Student: How does the starting nanobody sit on its target, a DUF3299 domain-containing protein from Chitinophagaceae?

Target: MNKFILLVSCLGVLQSFVLQNEVLPVSWDTLQDVPFREAFVKEIGGYMLFPNFTPALKKLDGKIVRIEGYVVPFDKTGAKIALSANSYAACFFCGKAGPASVMTINLKVPNTKYRTDQYRSFKGKLRLNEKDVNEFYYILEGAEQVKQ

Starting nanobody: EVQLVESGGGLVQAGDSLRLSCTASGRTSSIIFFAWFRQAPGKEREFVSVILSTGDPLDYADSVRGRFSISADSAKNTVYLQMNSLKPEDTAVYYCAVSTRFGGFSFDRRIGMDHWGQGTQVTVSS

The two are predicted to dock like this:
């Protein structure tokens, strides 16, 4: 009787632990709801847009999230890709979409087979970047592709 | 550290074609994308086209869409701008530019371009 109760308790704890590690779905509507400021960057010799992250966005920092979008394989090594809220025709590199409409996907396993405008879902640890001029505002660390 | 050399400009008549080249040297592995800009006399430098360093065209300005095409030869670190059906309003100095970094930038404001070529003159007579 005590061994059966212990087994059921262990299964219950395991199920609770799995549920607590569930991946949070995040939308581009949430990520794009961010004000910007212009600031001069001496190292570049020009102005850049910086995000003023809201309290709602800051609560997502460091969380395991899932997000889907259009792939842009900008890195020749396959270590990272960009994920865009919009298809190629609304390209963020061309200034039509704002800088909050894109993120870096740092792949857990490098992959050079991605093609521009593939629609894919990824999970990983979300990191907010408000300071580094060499990165996007949003970065997904240790990322892996998941089913939509 | 990255050096860009444009070529292929010249004087042509309306309706003619030209092909511009931009060859990169130095630390070319850090290049994320190439862009073409142009500056007409008395006007601000404006965006023309952009291509990923992997060779995928990203976009064109509306004024050139359907007439201009951007392409790359990755083996030569060279990008091209094929300009067809040229108009007098295409008269400008054409600049090649690259970005080696990400960040909050916009092509409309030329924010984020790290390196620029010297420019090549294109003149389209009516």
């Amino acid at each position: 009787m005590n061994k059966f109760i212990l087994l059921v308790s262990c299964l219950g704890v395991l199920q609770s632990f799995v549920l607590q590690n569930e991946v949070l779905p995040v939308s581009w509507d949430t990520l794009q709801d961010v004000p910007f400021r212009e600031a001069f960057v001496k190292e570049i010799g020009g102005y850049m847009l910086f995000p003023n992250f809201t309290p709602a966005l800051k609560k997502l920092d460091g969380k395991i999230v899932r997000i889907e979008g259009y792939v842009v394989p900008f890195d020749k090594t396959g270590a990272k890709i960009a994920l865009s809220a919009n298809s190629y025709a609304a390209c963020f590199f061309c200034g039509k979409a704002g800088p909050a409409s894109v993120m870096t996907i740092n792949l857990k396993v490098p992959n050079t087979k991605y093609r521009t405008d593939q629609y894919r879902s990824f999970k990983g640890k979300l990191r907010l970047n408000e300071k580094d001029v060499n990165e996007f505002y949003y970065i997904l660390e240790g990322a892996e592709q998941v089913k939509q | 550290e990255v050096q860009l050399v444009e070529s292929g400009g010249g004087l042509v008549q309306a309706g003619d074609s030209l092909r511009l080249s931009c060859t990169a040297s130095g630390r070319t592995s850090s290049i994320i994308f190439f862009a073409w800009f142009r500056q007409a006399p008395g006007k601000e430098r404006e965006f023309v086209s952009v291509i990923l360093s992997t060779g995928d065209p990203l976009d064109y300005a509306d004024s050139v869409r359907g007439r201009f095409s951007i392409s790359a030869d990755s083996a030569k670190n060279t990008v091209y701008l094929q300009m067809n059906s040229l108009k007098p309003e295409d008269t400008a100095v054409y600049y090649c530019a690259v970005s080696t970094r990400f960040g909050g930038f916009s092509f409309d404001r030329r924010i984020g371009m790290d390196h620029w070529g010297q420019g090549t003159q294109v003149t389209v007579s009516s």

Tutor: Binder F33, L58, F102, F105 and F107 gather around target F93, while binder I32, L52 and F102 meet target F74. CDR2 lies against target Y88, and CDR3 reaches target I44, M48 and F136. Numbering is sequential along each chain and follows no antibody scheme. However plausible, all these structures and binding effects are computed, not measured.

Student: Is T54I expected to bind less well than the starting design?

Tutor: No, better binding is expected, and it becomes the incumbent. In CDR2, threonine rests against target K76, whereas isoleucine meets target P73 and F74. The pose shifts, adding hydrogen bonds from binder N77 to target K76 and binder G103 to target V133. The gain may owe as much to that shift as to the greasier side chain.

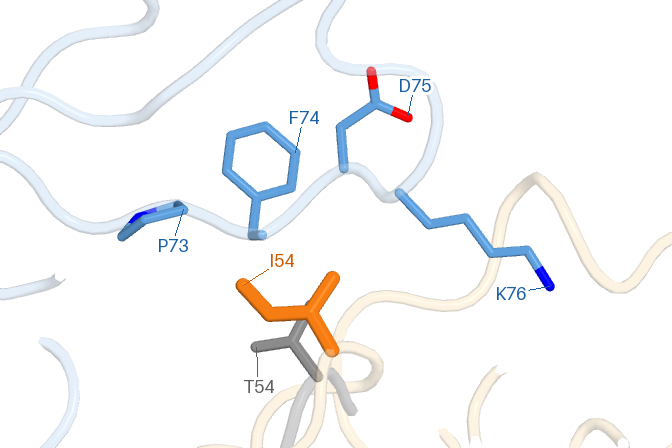
T54I beside target P73, F74 and K76, with the old side chain gray, the new one orange and target residues blue. Each close-up shows one of several predicted models, with close polar atoms joined by dashes; some don't hold up in repeat predictions, and the text doesn't count them.

Student: Is L52V+P57L+G103D predicted to be enhancing, neutral or detrimental for affinity?

Tutor: Detrimental, so the incumbent stays. In it, binder L52 and P57 engage target Y88, and G103 in CDR3 bonds backbone to backbone with target V133. The new design cannot be placed reliably, so its contacts offer no explanation.

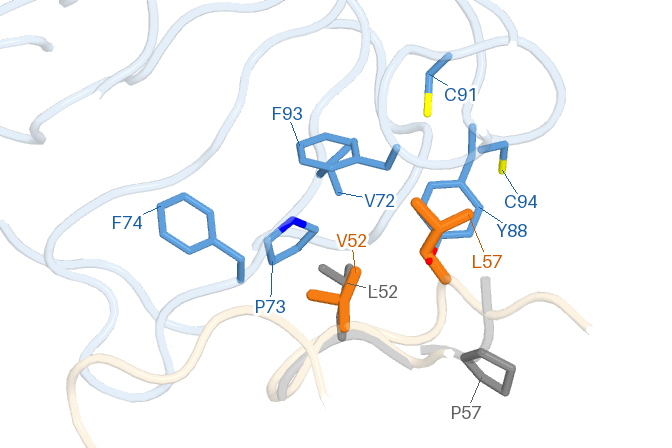
P57L and L52V laid onto the earlier design's pose, near target V72, F74, Y88 and F93.

Student: Does F102L weaken or strengthen predicted binding?

Tutor: It strengthens it, and is kept. This CDR3 position holds on to target F74 and F136 while exchanging F93 for T104, and binder S106 gains a hydrogen bond to the backbone of target Y47. A smaller hydrophobic side chain may fit more easily between the target's rings.

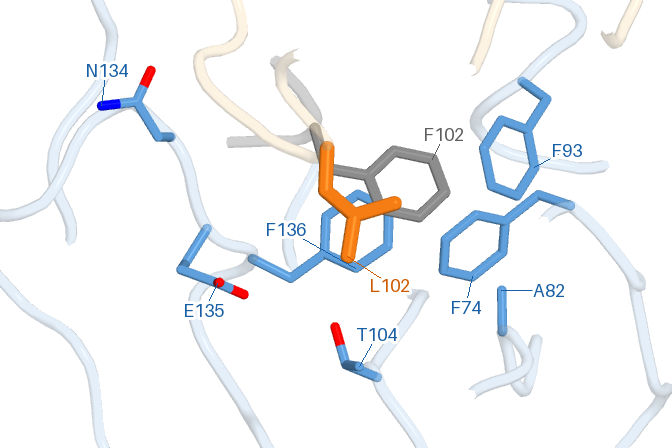
F102L among target F74, F93, T104 and F136.

Student: Is D56L+L58I predicted to bind less well than the incumbent?

Tutor: Yes, much weaker binding is predicted, and both are dropped. Binder D56 hydrogen-bonds to target T116 and, through its backbone, Y88; leucine touches both but bonds to neither. Isoleucine at binder 58 loses leucine's contact with target Y88 and F93, and the pose moves. Either mutation could be unseating CDR2.

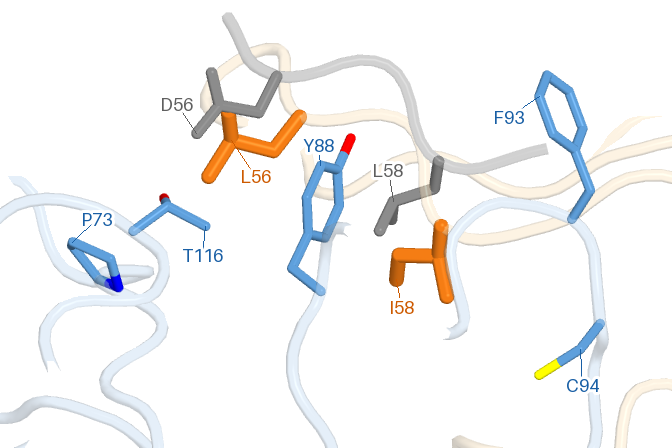
D56L and L58I near target Y88, F93 and T116.

Student: How would you classify the modelled effect of L58Y+D59R on affinity?

Tutor: Detrimental, so the incumbent stands. Tyrosine keeps target Y88 but trades F93 for C91 and F92. Arginine also meets target C91, where aspartate only grazed C94. The pose shifts and binder N77 loses its bond to target K76, suggesting that the larger pair displaces useful contacts.

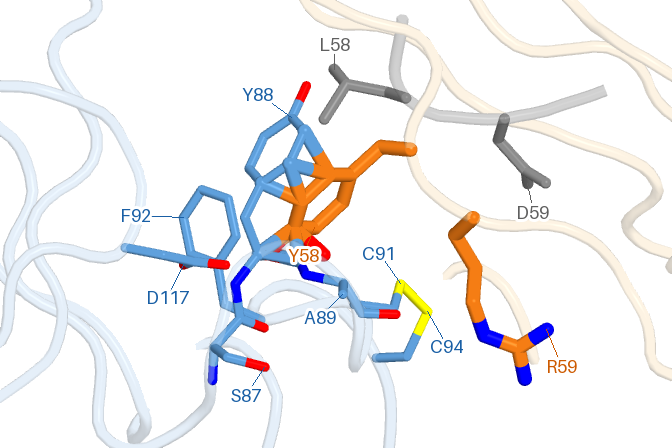
L58Y and D59R beside target Y88, C91, F92 and C94.

Student: Is S29D+G103Y predicted to weaken or strengthen binding?

Tutor: To strengthen it, and both carry forward. Binder G103 offered a backbone bond to target N134; tyrosine spreads across target M48, F92, E135 and F136 and hydrogen-bonds to the E135 backbone. In CDR1, aspartate only brushes target K76, where serine had no lasting contact. Covering that largely hydrophobic patch seems the likelier cause, though neither mutation is tested alone.

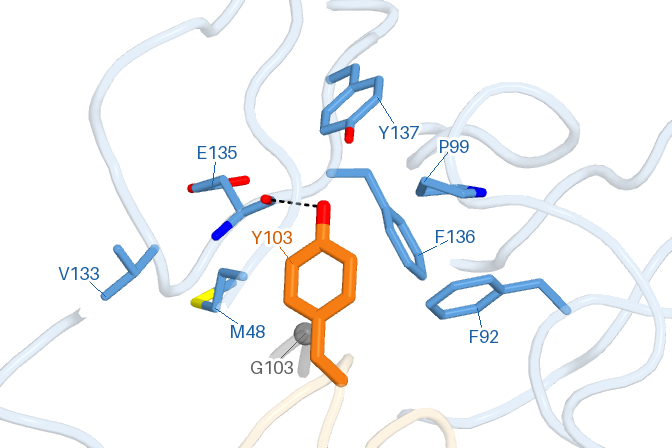
G103Y, with the old binder laid onto the new pose, among target M48, F92, E135 and F136.

Student: Is L58M expected to bind less well than the incumbent?

Tutor: Yes, far weaker binding is predicted, and it is set aside. Leucine nestles against target Y88, F93 and C94, while methionine merely skims Y88. Binder L52 and D56 also lose their hold on target Y88, so in this design the change appears to disturb its CDR2 neighbours.

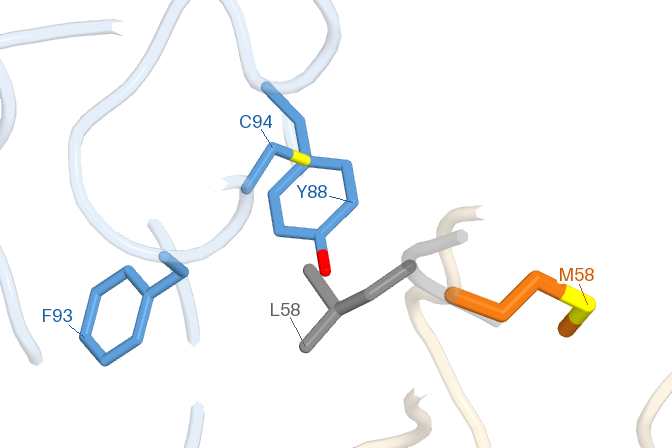
L58M beside target Y88, F93 and C94.

Student: Is the computed effect of R110P on affinity enhancing, neutral or detrimental?

Tutor: Detrimental, so the incumbent remains. Neither residue at this CDR3 position stays in contact with the target, yet binder L102 loses its contact with target E135, and binder Y103 its hydrogen bond there. Proline restricts the backbone and may act through loop shape.

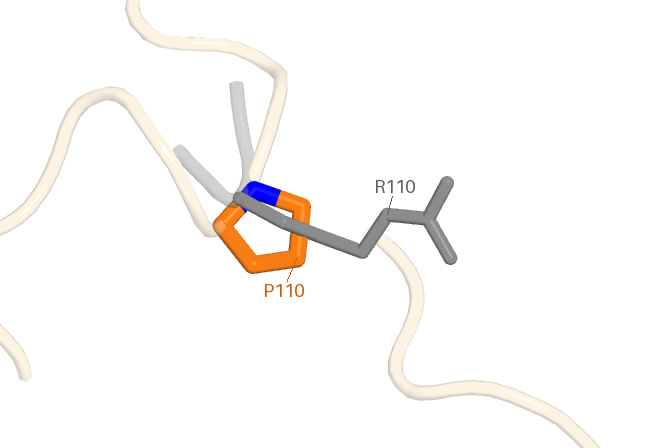
R110P, with no target residue close enough to be drawn.

Student: Does L58M+R110P+D114Q weaken or strengthen modelled binding?

Tutor: It strengthens it, and all three enter the incumbent. Methionine keeps only target F93 among leucine's partners, while binder 110 and 114 have no stable contact before or after. Binder P57, R101 and L102 gain contacts with target Y88, N134 and F93, respectively. That hardly explains why two mutations that lose separately succeed here. Their effects seem to depend on context, and D114Q is not tested alone.

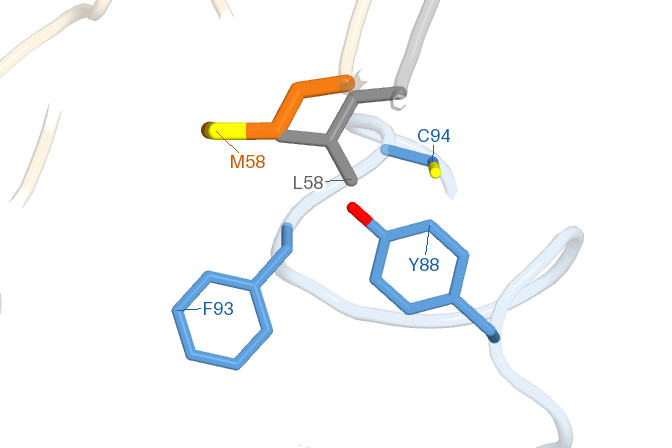
L58M near target Y88, F93 and C94.

Student: Would M58L+Y103G be expected to bind less well?

Tutor: Yes, much weaker binding is expected, and neither is kept. Leucine regains target Y88, but glycine gives up tyrosine's packing against target F92, P99, E135, F136 and Y137, plus hydrogen bonds to L49 and Y137. Losing the ring is probably the main cost, although both positions change.

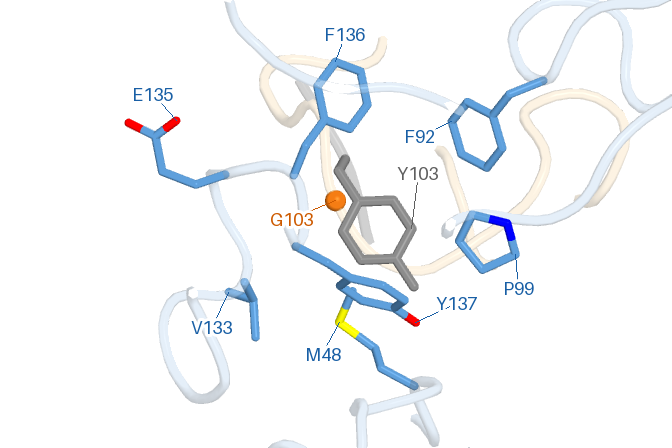
Y103G among target M48, F92, P99, F136 and Y137.

Student: How does D56R+Y103K classify for predicted affinity?

Tutor: As strongly detrimental, so it is discarded. Arginine touches target Y88 and T116 without aspartate's hydrogen bonds. Lysine reaches target M48 and V133 but leaves tyrosine's aromatic partners. Long cationic chains apparently substitute poorly at one or both sites.

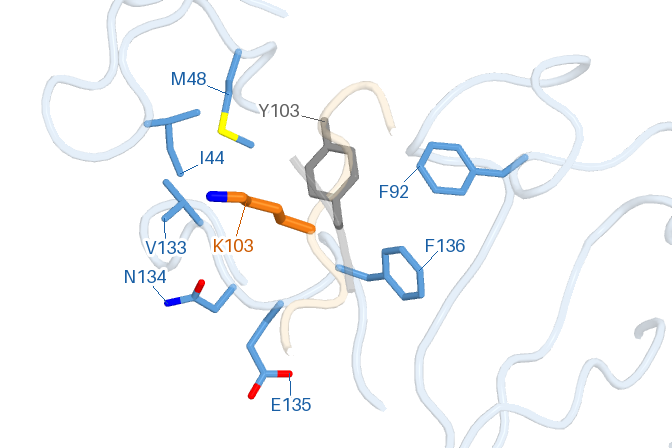
Y103K near target M48, F92, V133 and F136.

Student: Does I111S weaken or strengthen modelled binding?

Tutor: Neither; predicted binding is about steady, and the incumbent stays. Isoleucine in CDR3 leans on target I44 and G45, while serine scarcely reaches I44. This hydrophobic contact seems to contribute little.

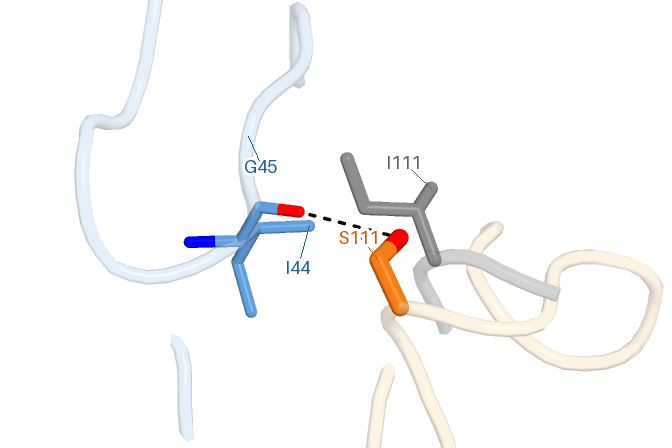
I111S beside target I44 and G45.

Student: Is poorer binding expected with I54Y+F107L?

Tutor: Yes, a large loss is predicted, so both are rejected. Tyrosine keeps target F74 and swaps P73 for K76. In CDR3, F107 lies against target F92 and F93, whereas leucine finds no lasting partner. Breaking that aromatic cluster is a plausible cause, but tyrosine's bulk may also matter.

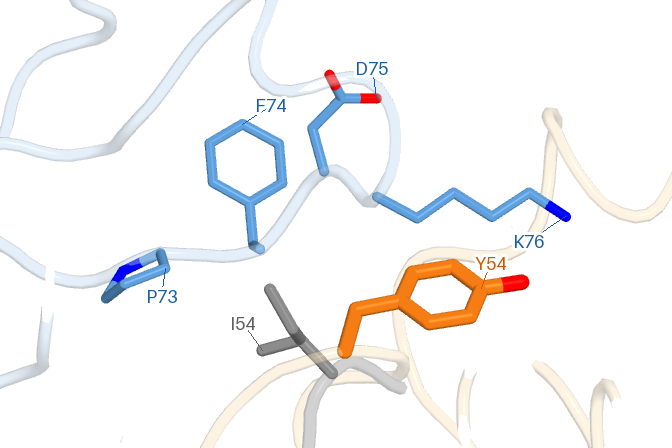
I54Y beside target P73, F74 and K76.

Student: Enhancing, neutral or detrimental: what is predicted for I54T+M113Y?

Tutor: Enhancing, and it becomes the incumbent. Isoleucine touched target P73 and F74; the restored threonine lies along P73 through K76 and hydrogen-bonds to the P73 backbone. Binder 113 has no stable target contact as either residue, but could act indirectly. Since isoleucine won earlier, the preference at 54 may depend on the surrounding design.

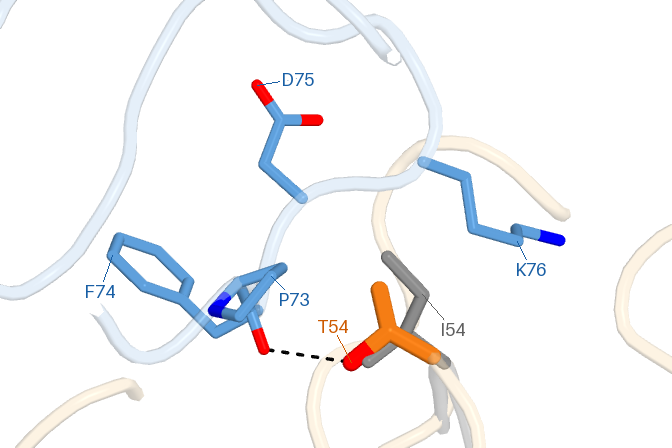
I54T alongside target P73, F74, D75 and K76.

Student: Does L52P+I111N weaken or strengthen computed binding?

Tutor: It weakens it greatly, and is dropped. Proline loses leucine's contacts with target Y88 and F93, the pose shifts, and binder D56 lets go of target Y88. Asparagine loosens the contact with target I44. Serine did likewise at little cost, which points toward the proline without proving it.

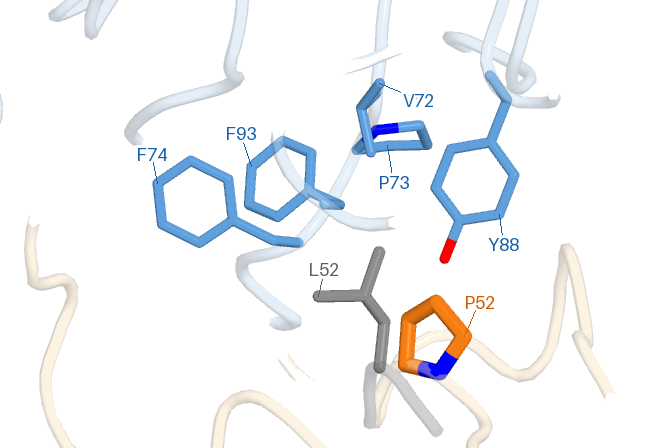
L52P near target F74, Y88 and F93.

Student: Is D29T predicted to bind less well than the incumbent?

Tutor: No, comparable binding is expected, and aspartate stays. Both side chains rest against target T77, so the negative charge seems unnecessary.

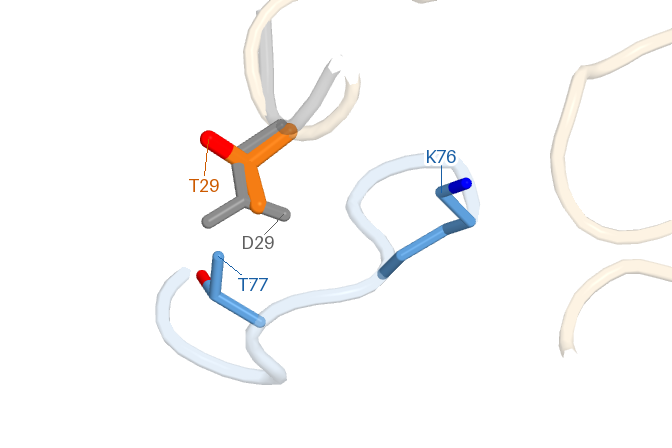
D29T beside target K76 and T77.

Student: How would you classify the predicted effect of T54E on affinity?

Tutor: Neutral, so threonine remains. Glutamate covers the same target stretch, P73 through K76, with a hydrogen bond to the backbone of K76 instead of P73. One polar contact may stand in for the other.

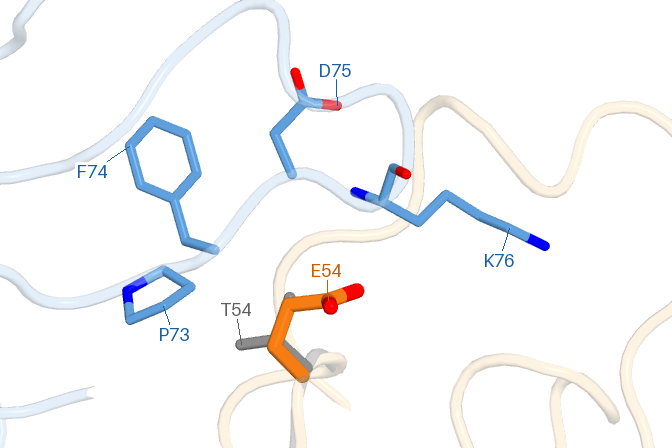
T54E alongside target P73, F74, D75 and K76.

Student: Which design comes out best overall?

Tutor: The one carrying S29D+L58M+F102L+G103Y+R110P+M113Y+D114Q. It is predicted to bind far better than the start, with a confidently modelled interface.

Its sequence is: EVQLVESGGGLVQAGDSLRLSCTASGRTDSIIFFAWFRQAPGKEREFVSVILSTGDPMDYADSVRGRFSISADSAKNTVYLQMNSLKPEDTAVYYCAVSTRLYGFSFDRPIGYQHWGQGTQVTVSS

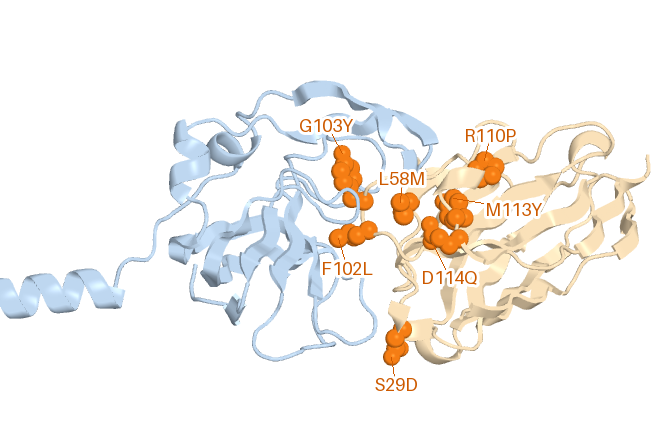
The whole final complex, with the target pale blue, the binder pale orange and side chains that differ from the start as orange spheres.

Student: What does this target want from a binder?

Tutor: The predictions favor hydrophobic cover for target F74, Y88, F92, F93 and F136, edged with hydrogen bonds. In the binder's CDR3, that means leucine at 102 and, judging from combined mutations, tyrosine at 103 and phenylalanine at 107. In CDR2, the favored designs keep leucine at 52 against target Y88 and F93, and a hydrogen-bonding aspartate at 56. Binder 58 takes leucine or methionine depending on context, apparently best when it reaches target F93.

Binder 54 accepts isoleucine, threonine or glutamate in suitable backgrounds, while 29 and 111 tolerate small polar residues. The predictions disfavor designs that put proline at binder 52, lose the hydrogen bonds at 56, or strip the rings from 103 or 107, though each of those changes comes paired with another mutation.